The starting design is an 88-residue minibinder that lays its second and third helices against an ArsR family transcriptional regulator.

Target sequence: MASPAREFDTAGASSAPAGSLGRDEAETLARTLRAVADPTRLQVLSIISHSPDGEITVGDLAQHLGLRQPTVSHHLRIMVGDGLLARDQRGRNAWYSIVESRRADIADLIR

Starting binder: NRRLRELDRVNRKYVAEELQKHPEFKDFDIPALAEQLMAVLMEIFKSIVEDTEDEDDEETDRYIAERGGIAAELVVRVYVKRELRAMQ

Predicted starting complex, target first:
Amino acid sequence: MASPAREFDTAGASSAPAGSLGRDEAETLARTLRAVADPTRLQVLSIISHSPDGEITVGDLAQHLGLRQPTVSHHLRIMVGDGLLARDQRGRNAWYSIVESRRADIADLIR
Amino acid sequence: NRRLRELDRVNRKYVAEELQKHPEFKDFDIPALAEQLMAVLMEIFKSIVEDTEDEDDEETDRYIAERGGIAAELVVRVYVKRELRAMQ
């Protein structure tokens, strides 16, 4: 005996087992994590989130990360293309911030 | 692909071990849940391998492994937070 607690998701029973991940949730999670599963990109998100105005330049990011600007620009380009960051050109400097509609999702990723 | 197999092997163990650390999940079928999270991770691992320079050296292997590990940590973190909130 002793199967009820286990699954008892007998043969197309109605609901998925406790704690299971729905297909739409899995696809959304995969899309988001595919974009941010990179040590540099997580650091970028964290730094921007803790910046006083929620935005930062490539130069300041590079300084925080100890990386060269081209390396940081590569990541920023990808993150803008994935809809995580917004780019705002101000004179000779581009400013980057987290897209407002993505802030809640990103907060769970970076705490 | 050897990189995908290695990512699968290392991170499958990590995911299962991390899920078992949560007593809130004692009644969950942890192996089945780990498989579901690994299905998500395998799509991410494919993207990591595809997006990385195709050089067969240790530096590239370490970079790919690092990104895969981060993905695994994040999948577990997000899943655990969502489940704990749902239990509230």

All structures and binding outcomes here are computed, not measured.

At the centre, the binder's V40, I44, L74, V75 and V78 cover a nonpolar patch around target L29, A30, L33 and L109. On one flank, binder F28, Q36 and Y79 meet the target's A18 to L21 loop; on the other, binder Y63 and R67 engage target D38. Basic residues late in helix 3 reach target E25 and D108. Below, residues belong to the binder unless marked as the target's. Each trial modifies the current lead, meaning the best design so far.

Swap in S47M and R67P, and the binder ends up far weaker in prediction. In the starting design, S47 on helix 2 rests against target R34, while R67 on helix 3 forms a salt bridge with target D38 and a hydrogen bond to the backbone of target A37. The variant cannot be placed reliably, but proline can supply neither bond and probably distorts its helix.

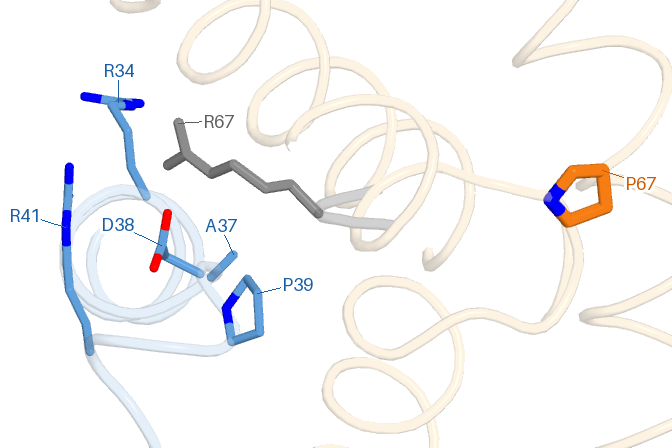
R67P near target A37, D38 and R41, with the old side chain gray, the new one orange and target residues blue. These views use one predicted model apiece and draw its polar contacts as dashes; the discussion ignores those that don't recur across predictions.

What happens to predicted binding with Q36T and K81Q is that it drops sharply. Both original residues hydrogen-bond to backbone, Q36 at target L21 and K81 at target D108. No dependable pose emerges. Threonine may be too short to reach, and glutamine removes a positive charge beside an acidic residue.

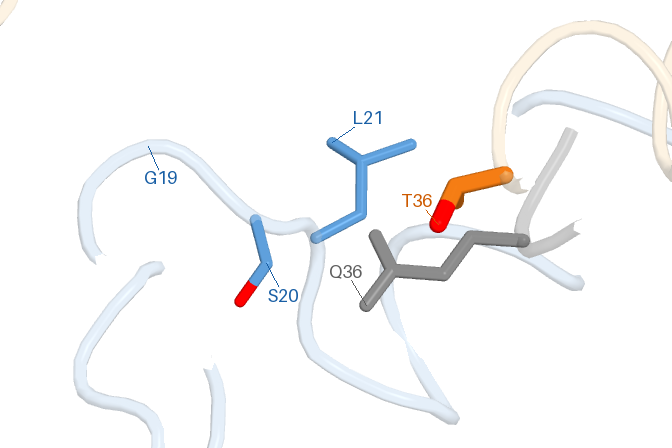
Q36T beside target G19, S20 and L21.

The next trial modifies the binder through D29P and R82K, and its computed affinity falls. Loop position 29 has no lasting contact either way. On helix 3, R82's salt bridge with target E25 gives way to lysine lying against target L21, and Q36 loses its backbone hydrogen bond. Arginine's longer reach may suit this site better.

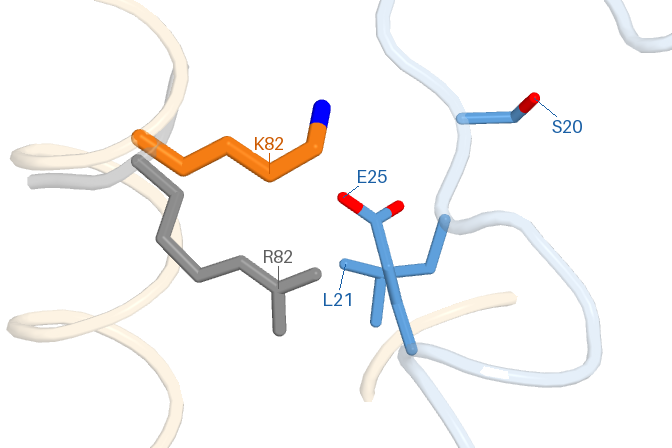
R82K with target S20, L21 and E25.

If I44F and I70R are made, the binder is expected to bind worse. I44 normally fits against target A30, L33 and R34, and I70 against target A37 and P39. The new arrangement is uncertain, but a bulky ring and a charged side chain could each disrupt this largely nonpolar packing.

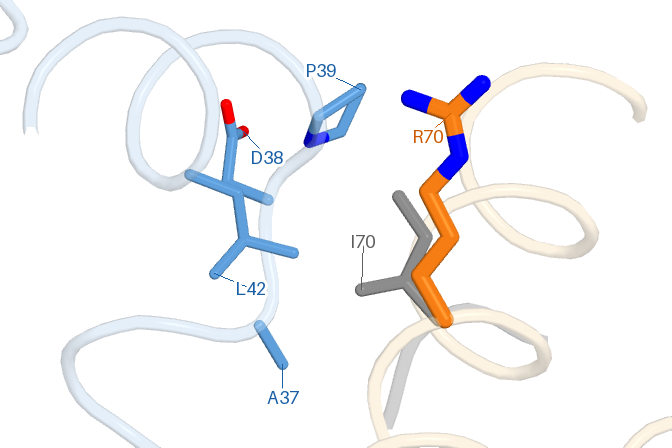
I70R near target A37, P39 and L42.

Swap in E66D and R85L, both on helix 3, and the prediction is a weaker binder. E66 only grazes target P39, and aspartate makes no steady contact. Leucine gives up R85's salt bridge with target D108. K81 forms one instead, at the cost of its backbone hydrogen bond, which apparently does not compensate.

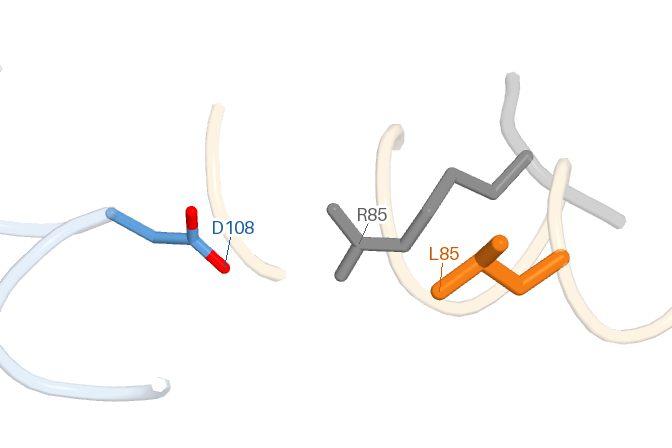
R85L and target D108.

With D29K and Y63F, modelled binding goes down steeply. D29 has no regular partner, whereas Y63 on helix 3 hydrogen-bonds to target D38 through a hydroxyl that phenylalanine lacks. That loss is a plausible cause, though without a trustworthy pose or separate substitutions, the loop's charge reversal remains a candidate too.

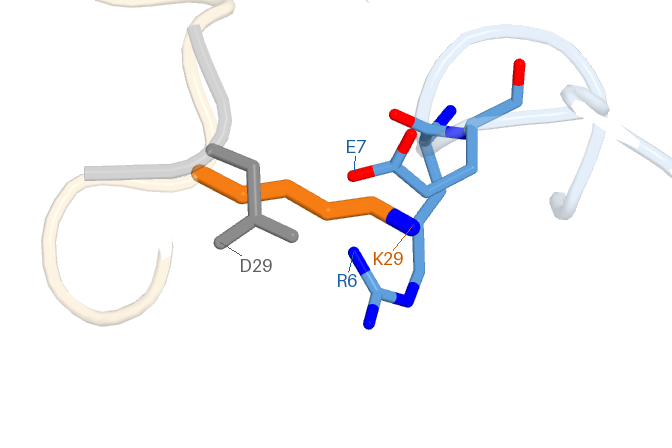
D29K with target R6 and E7.

The binder is next modified through S47W and V78L, and its predicted affinity falls. Tryptophan extends position 47's contact from target R34 to target A30 and R31. Leucine keeps target L29 and L109 and adds target L33. However, I44 loses target R34 and L74 loses target L42, suggesting that larger side chains gain contacts at their neighbours' expense.

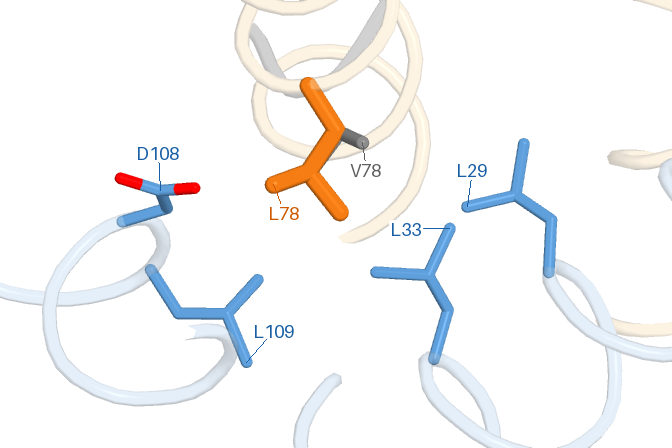
V78L among target L29, L33 and L109.

If D29E and E83D are made, the model expects poorer binding. Both substitutions preserve charge: position 29 still has no steady partner, and position 83 on helix 3 still only brushes target G19. Elsewhere, L74 leaves target L42 and R67 gains a bond to the backbone of target R34. These contacts do not clearly explain the decline.

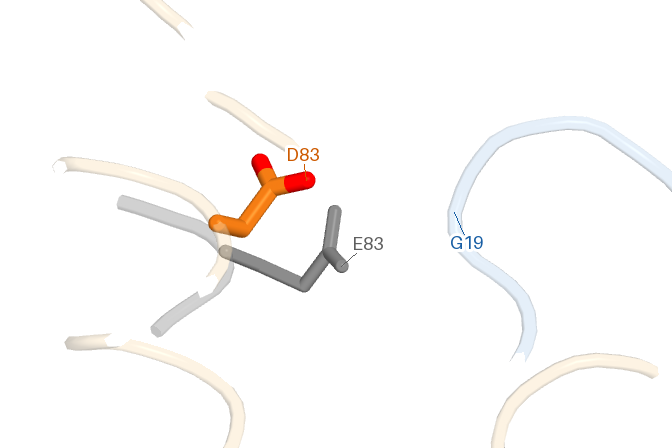
E83D beside target G19.

Swap in D29H and L74F, and the binder comes out weaker by computation. Unlike the peripheral D29, L74 sits centrally among target L33, L42 and L109. A rigid aromatic ring may fit that space badly, although there is no reliable structure to confirm it.

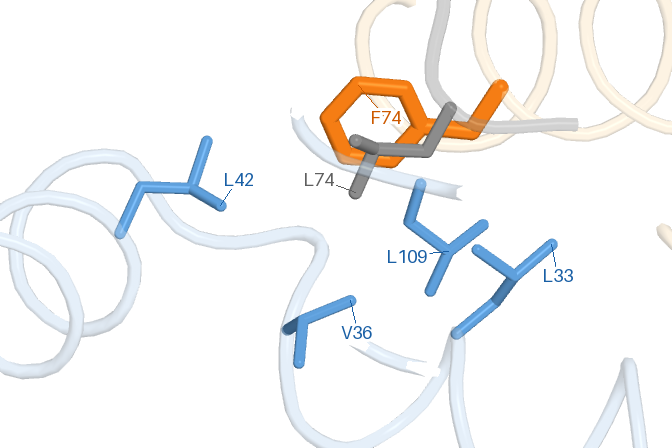
L74F among target L33, V36, L42 and L109.

What happens with E66D and R67K is that predicted binding falls a long way. The charges stay, but both side chains shorten beside the target's A37 to P39 stretch, and the variant's placement is unresolved. Lysine may be unable to engage target D38 and the neighbouring backbone together, as arginine's branched tip does.

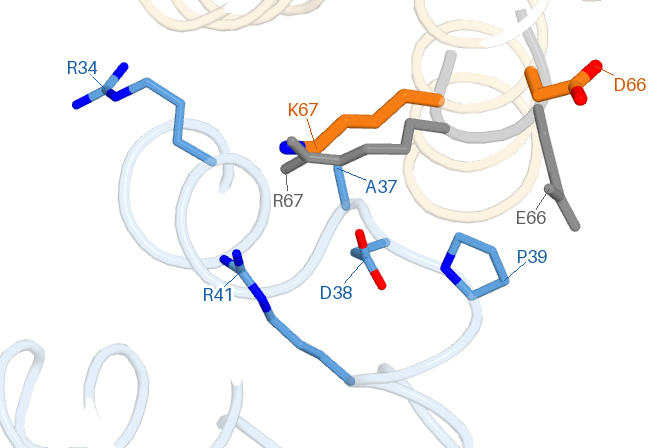
R67K and E66D near target A37, D38 and P39.

The binder is modified through L33I and E83R, and its computed affinity rises greatly. On helix 2, isoleucine settles against target G19, which leucine only skimmed. R83 turns another glancing contact into hydrogen bonds to the backbone of target G19 and S20, plus a salt bridge with target E25. Q36, L37 and Y79 also close in on target L21. A positive charge probably suits this acidic neighbourhood, though the two substitutions share the credit. This variant becomes the current lead.

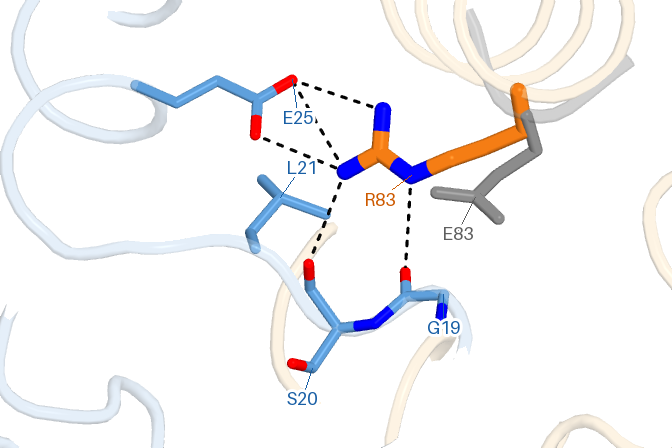
E83R with target G19, S20, L21 and E25.

If V75A and R83A are made in this lead, it is predicted to bind worse. Alanine at 75 scarcely reaches target L33, which valine covered, and alanine at 83 loses the bonds to target G19, S20 and E25. Either thinner central packing or a looser hold on the loop could be responsible.

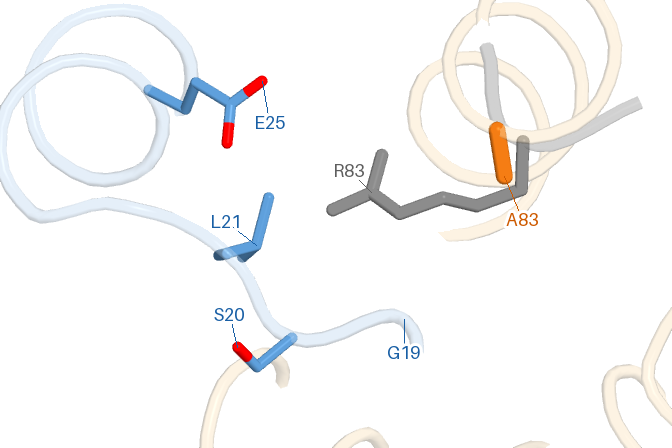
R83A with target G19, S20 and E25.

Swap in I44V and D51E, both on helix 2, and the binder ends up stronger in prediction. Valine keeps isoleucine's contacts with target A30, L33 and R34 using less bulk. Glutamate, one methylene longer than aspartate, reaches target R41 to form a new salt bridge. Fit, reach or both may help, and both substitutions are carried forward in the current lead.

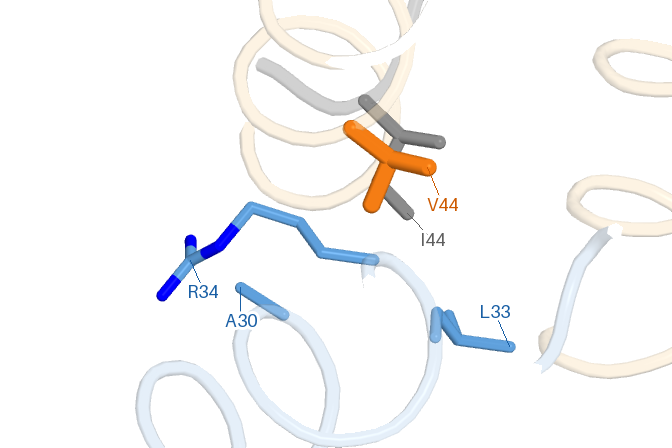
I44V against target A30, L33 and R34.

With V44Q and K81N, computed binding goes down sharply. Polar glutamine makes only faint contact where valine packed. Asparagine still bonds to target D108, but loses lysine's bonds to the backbone of target D108 and R111. S47, E51 and Y63 also lose interactions, suggesting that the flank beside position 44 loosens.

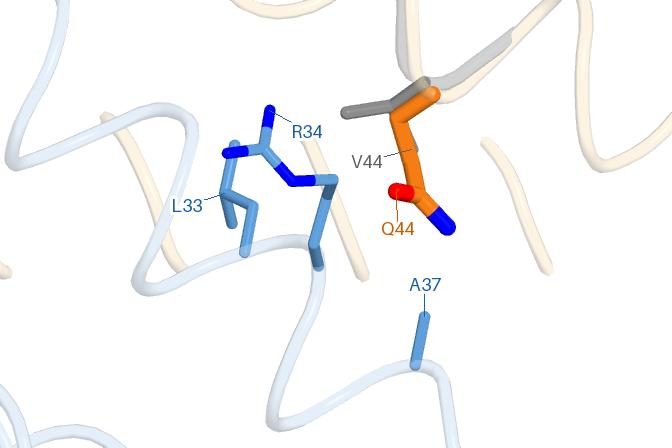
V44Q near target L33, R34 and A37.

The current lead is modified through F28A and V78M, and its expected affinity falls. Alanine removes the loop's ring from target A18 and G19. Methionine retains target L29 and L109 but leaves target D108, while K81, R82 and R83 each lose a polar interaction. The cost may come from either site.

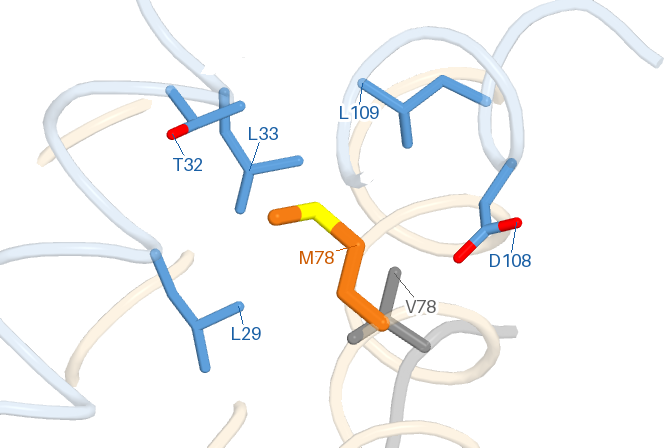
V78M among target L29, D108 and L109.

If V40I and T52F are made, the binder is predicted to bind about equally well. Isoleucine keeps target A26, L29 and A30 and adds target F8, while loop position 52 remains without a steady partner. New contacts from D29 and A32 around target P17 may offset the loss of E51's salt bridge. The current lead stays unchanged.

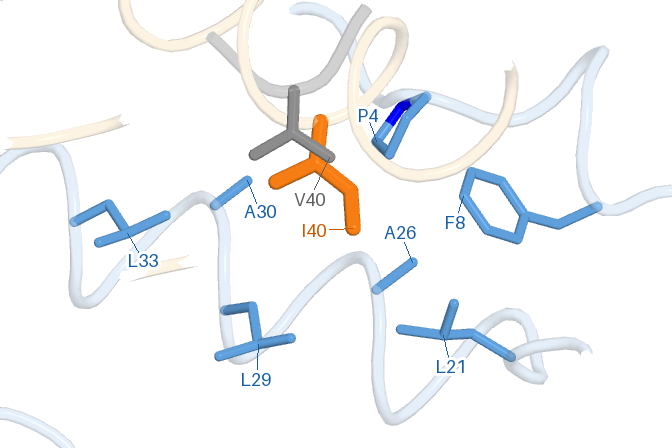
V40I among target F8, A26, L29 and A30.

Swap in D27R and Y79N, and the modelled binder is weaker. Loop position 27 loses only a passing touch on target A18. Y79, however, lies against target G19 and L21 and bonds to the glycine's backbone, while asparagine hardly reaches it. F28 and I33 also lose their hold there, so tyrosine may organize this corner.

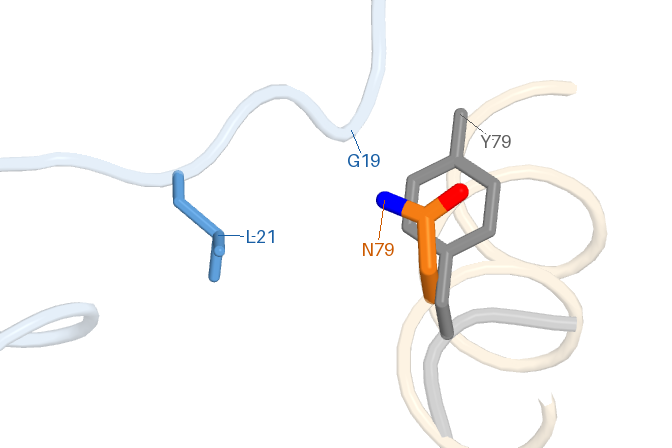
Y79N beside target G19 and L21.

What happens to predicted binding with E51D and Y79K is that it drops heavily. Aspartate loses the salt bridge to target R41. Lysine preserves the hydrogen bond to target G19 but not the ring's packing, and F28, I33 and Q36 all lose interactions with that loop. The hydrogen bond alone seems a poor replacement for tyrosine.

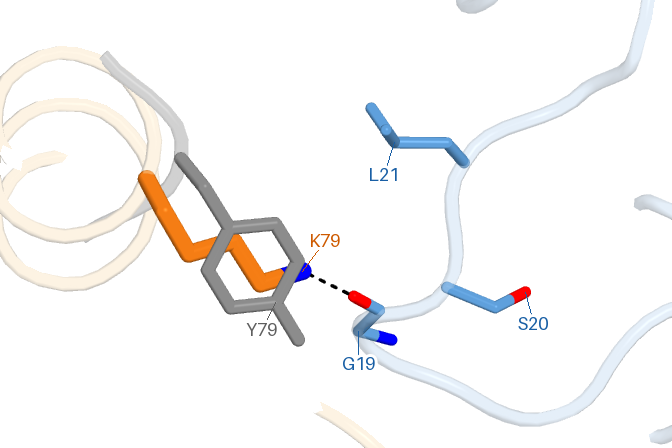
Y79K beside target G19, S20 and L21.

The binder is modified through E51D and E66D, and its computed affinity falls. Each acid shortens by one methylene, so position 51 no longer pairs with target R41 and position 66 no longer rests on target P39. Since charge is unchanged, lost reach is the likely explanation.

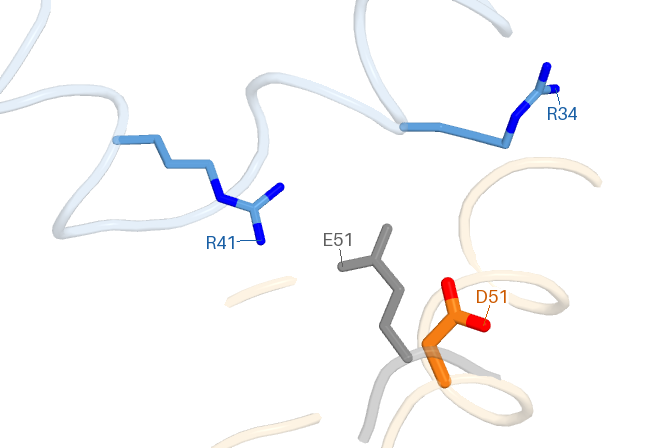
E51D near target R34 and R41.

The best design overall carries L33I, I44V, D51E and E83R. It has a confidently modelled interface and is predicted to bind far better than the start.

Its sequence: NRRLRELDRVNRKYVAEELQKHPEFKDFDIPAIAEQLMAVLMEVFKSIVEETEDEDDEETDRYIAERGGIAAELVVRVYVKRRLRAMQ

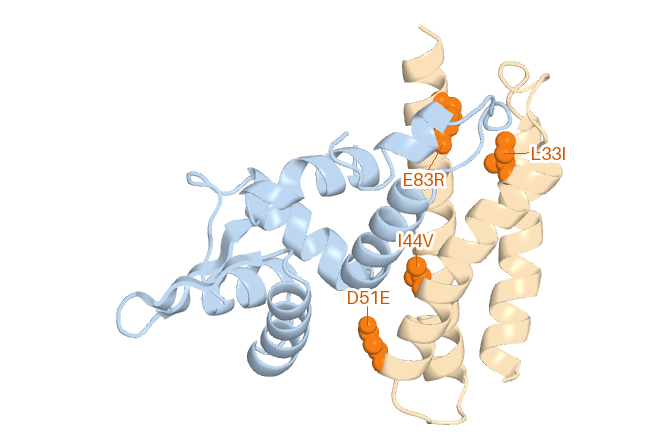
The whole final complex, with the target pale blue, the binder pale orange and side chains that differ from the start as orange spheres.

For this target, the predictions favor a centre of moderately sized aliphatic side chains: V40, V44, I70, L74, V75 and V78, with isoleucine also accommodated at 40 and 44. Around the target's A18 to L21 loop, they favor packing from F28, I33 and Y79, together with backbone hydrogen bonds from Q36, Y79 and R83.

At the edges, they favor long side chains with complementary chemistry. R67 and the hydroxyl of Y63 serve target D38, while K81, R82, R83 and R85 serve the region of target E25 and D108. Glutamates at 51 and 66 reach target R41 and P39, although the E51 salt bridge appears dispensable when other contacts form.

Because the substitutions come in pairs, each single-position preference is an inference. With that limit, the predictions argue against aromatic bulk or polar groups in the centre, proline within helix 3, removing the rings at 28 and 79, and shortening side chains that reach a polar partner, even when their charge is preserved.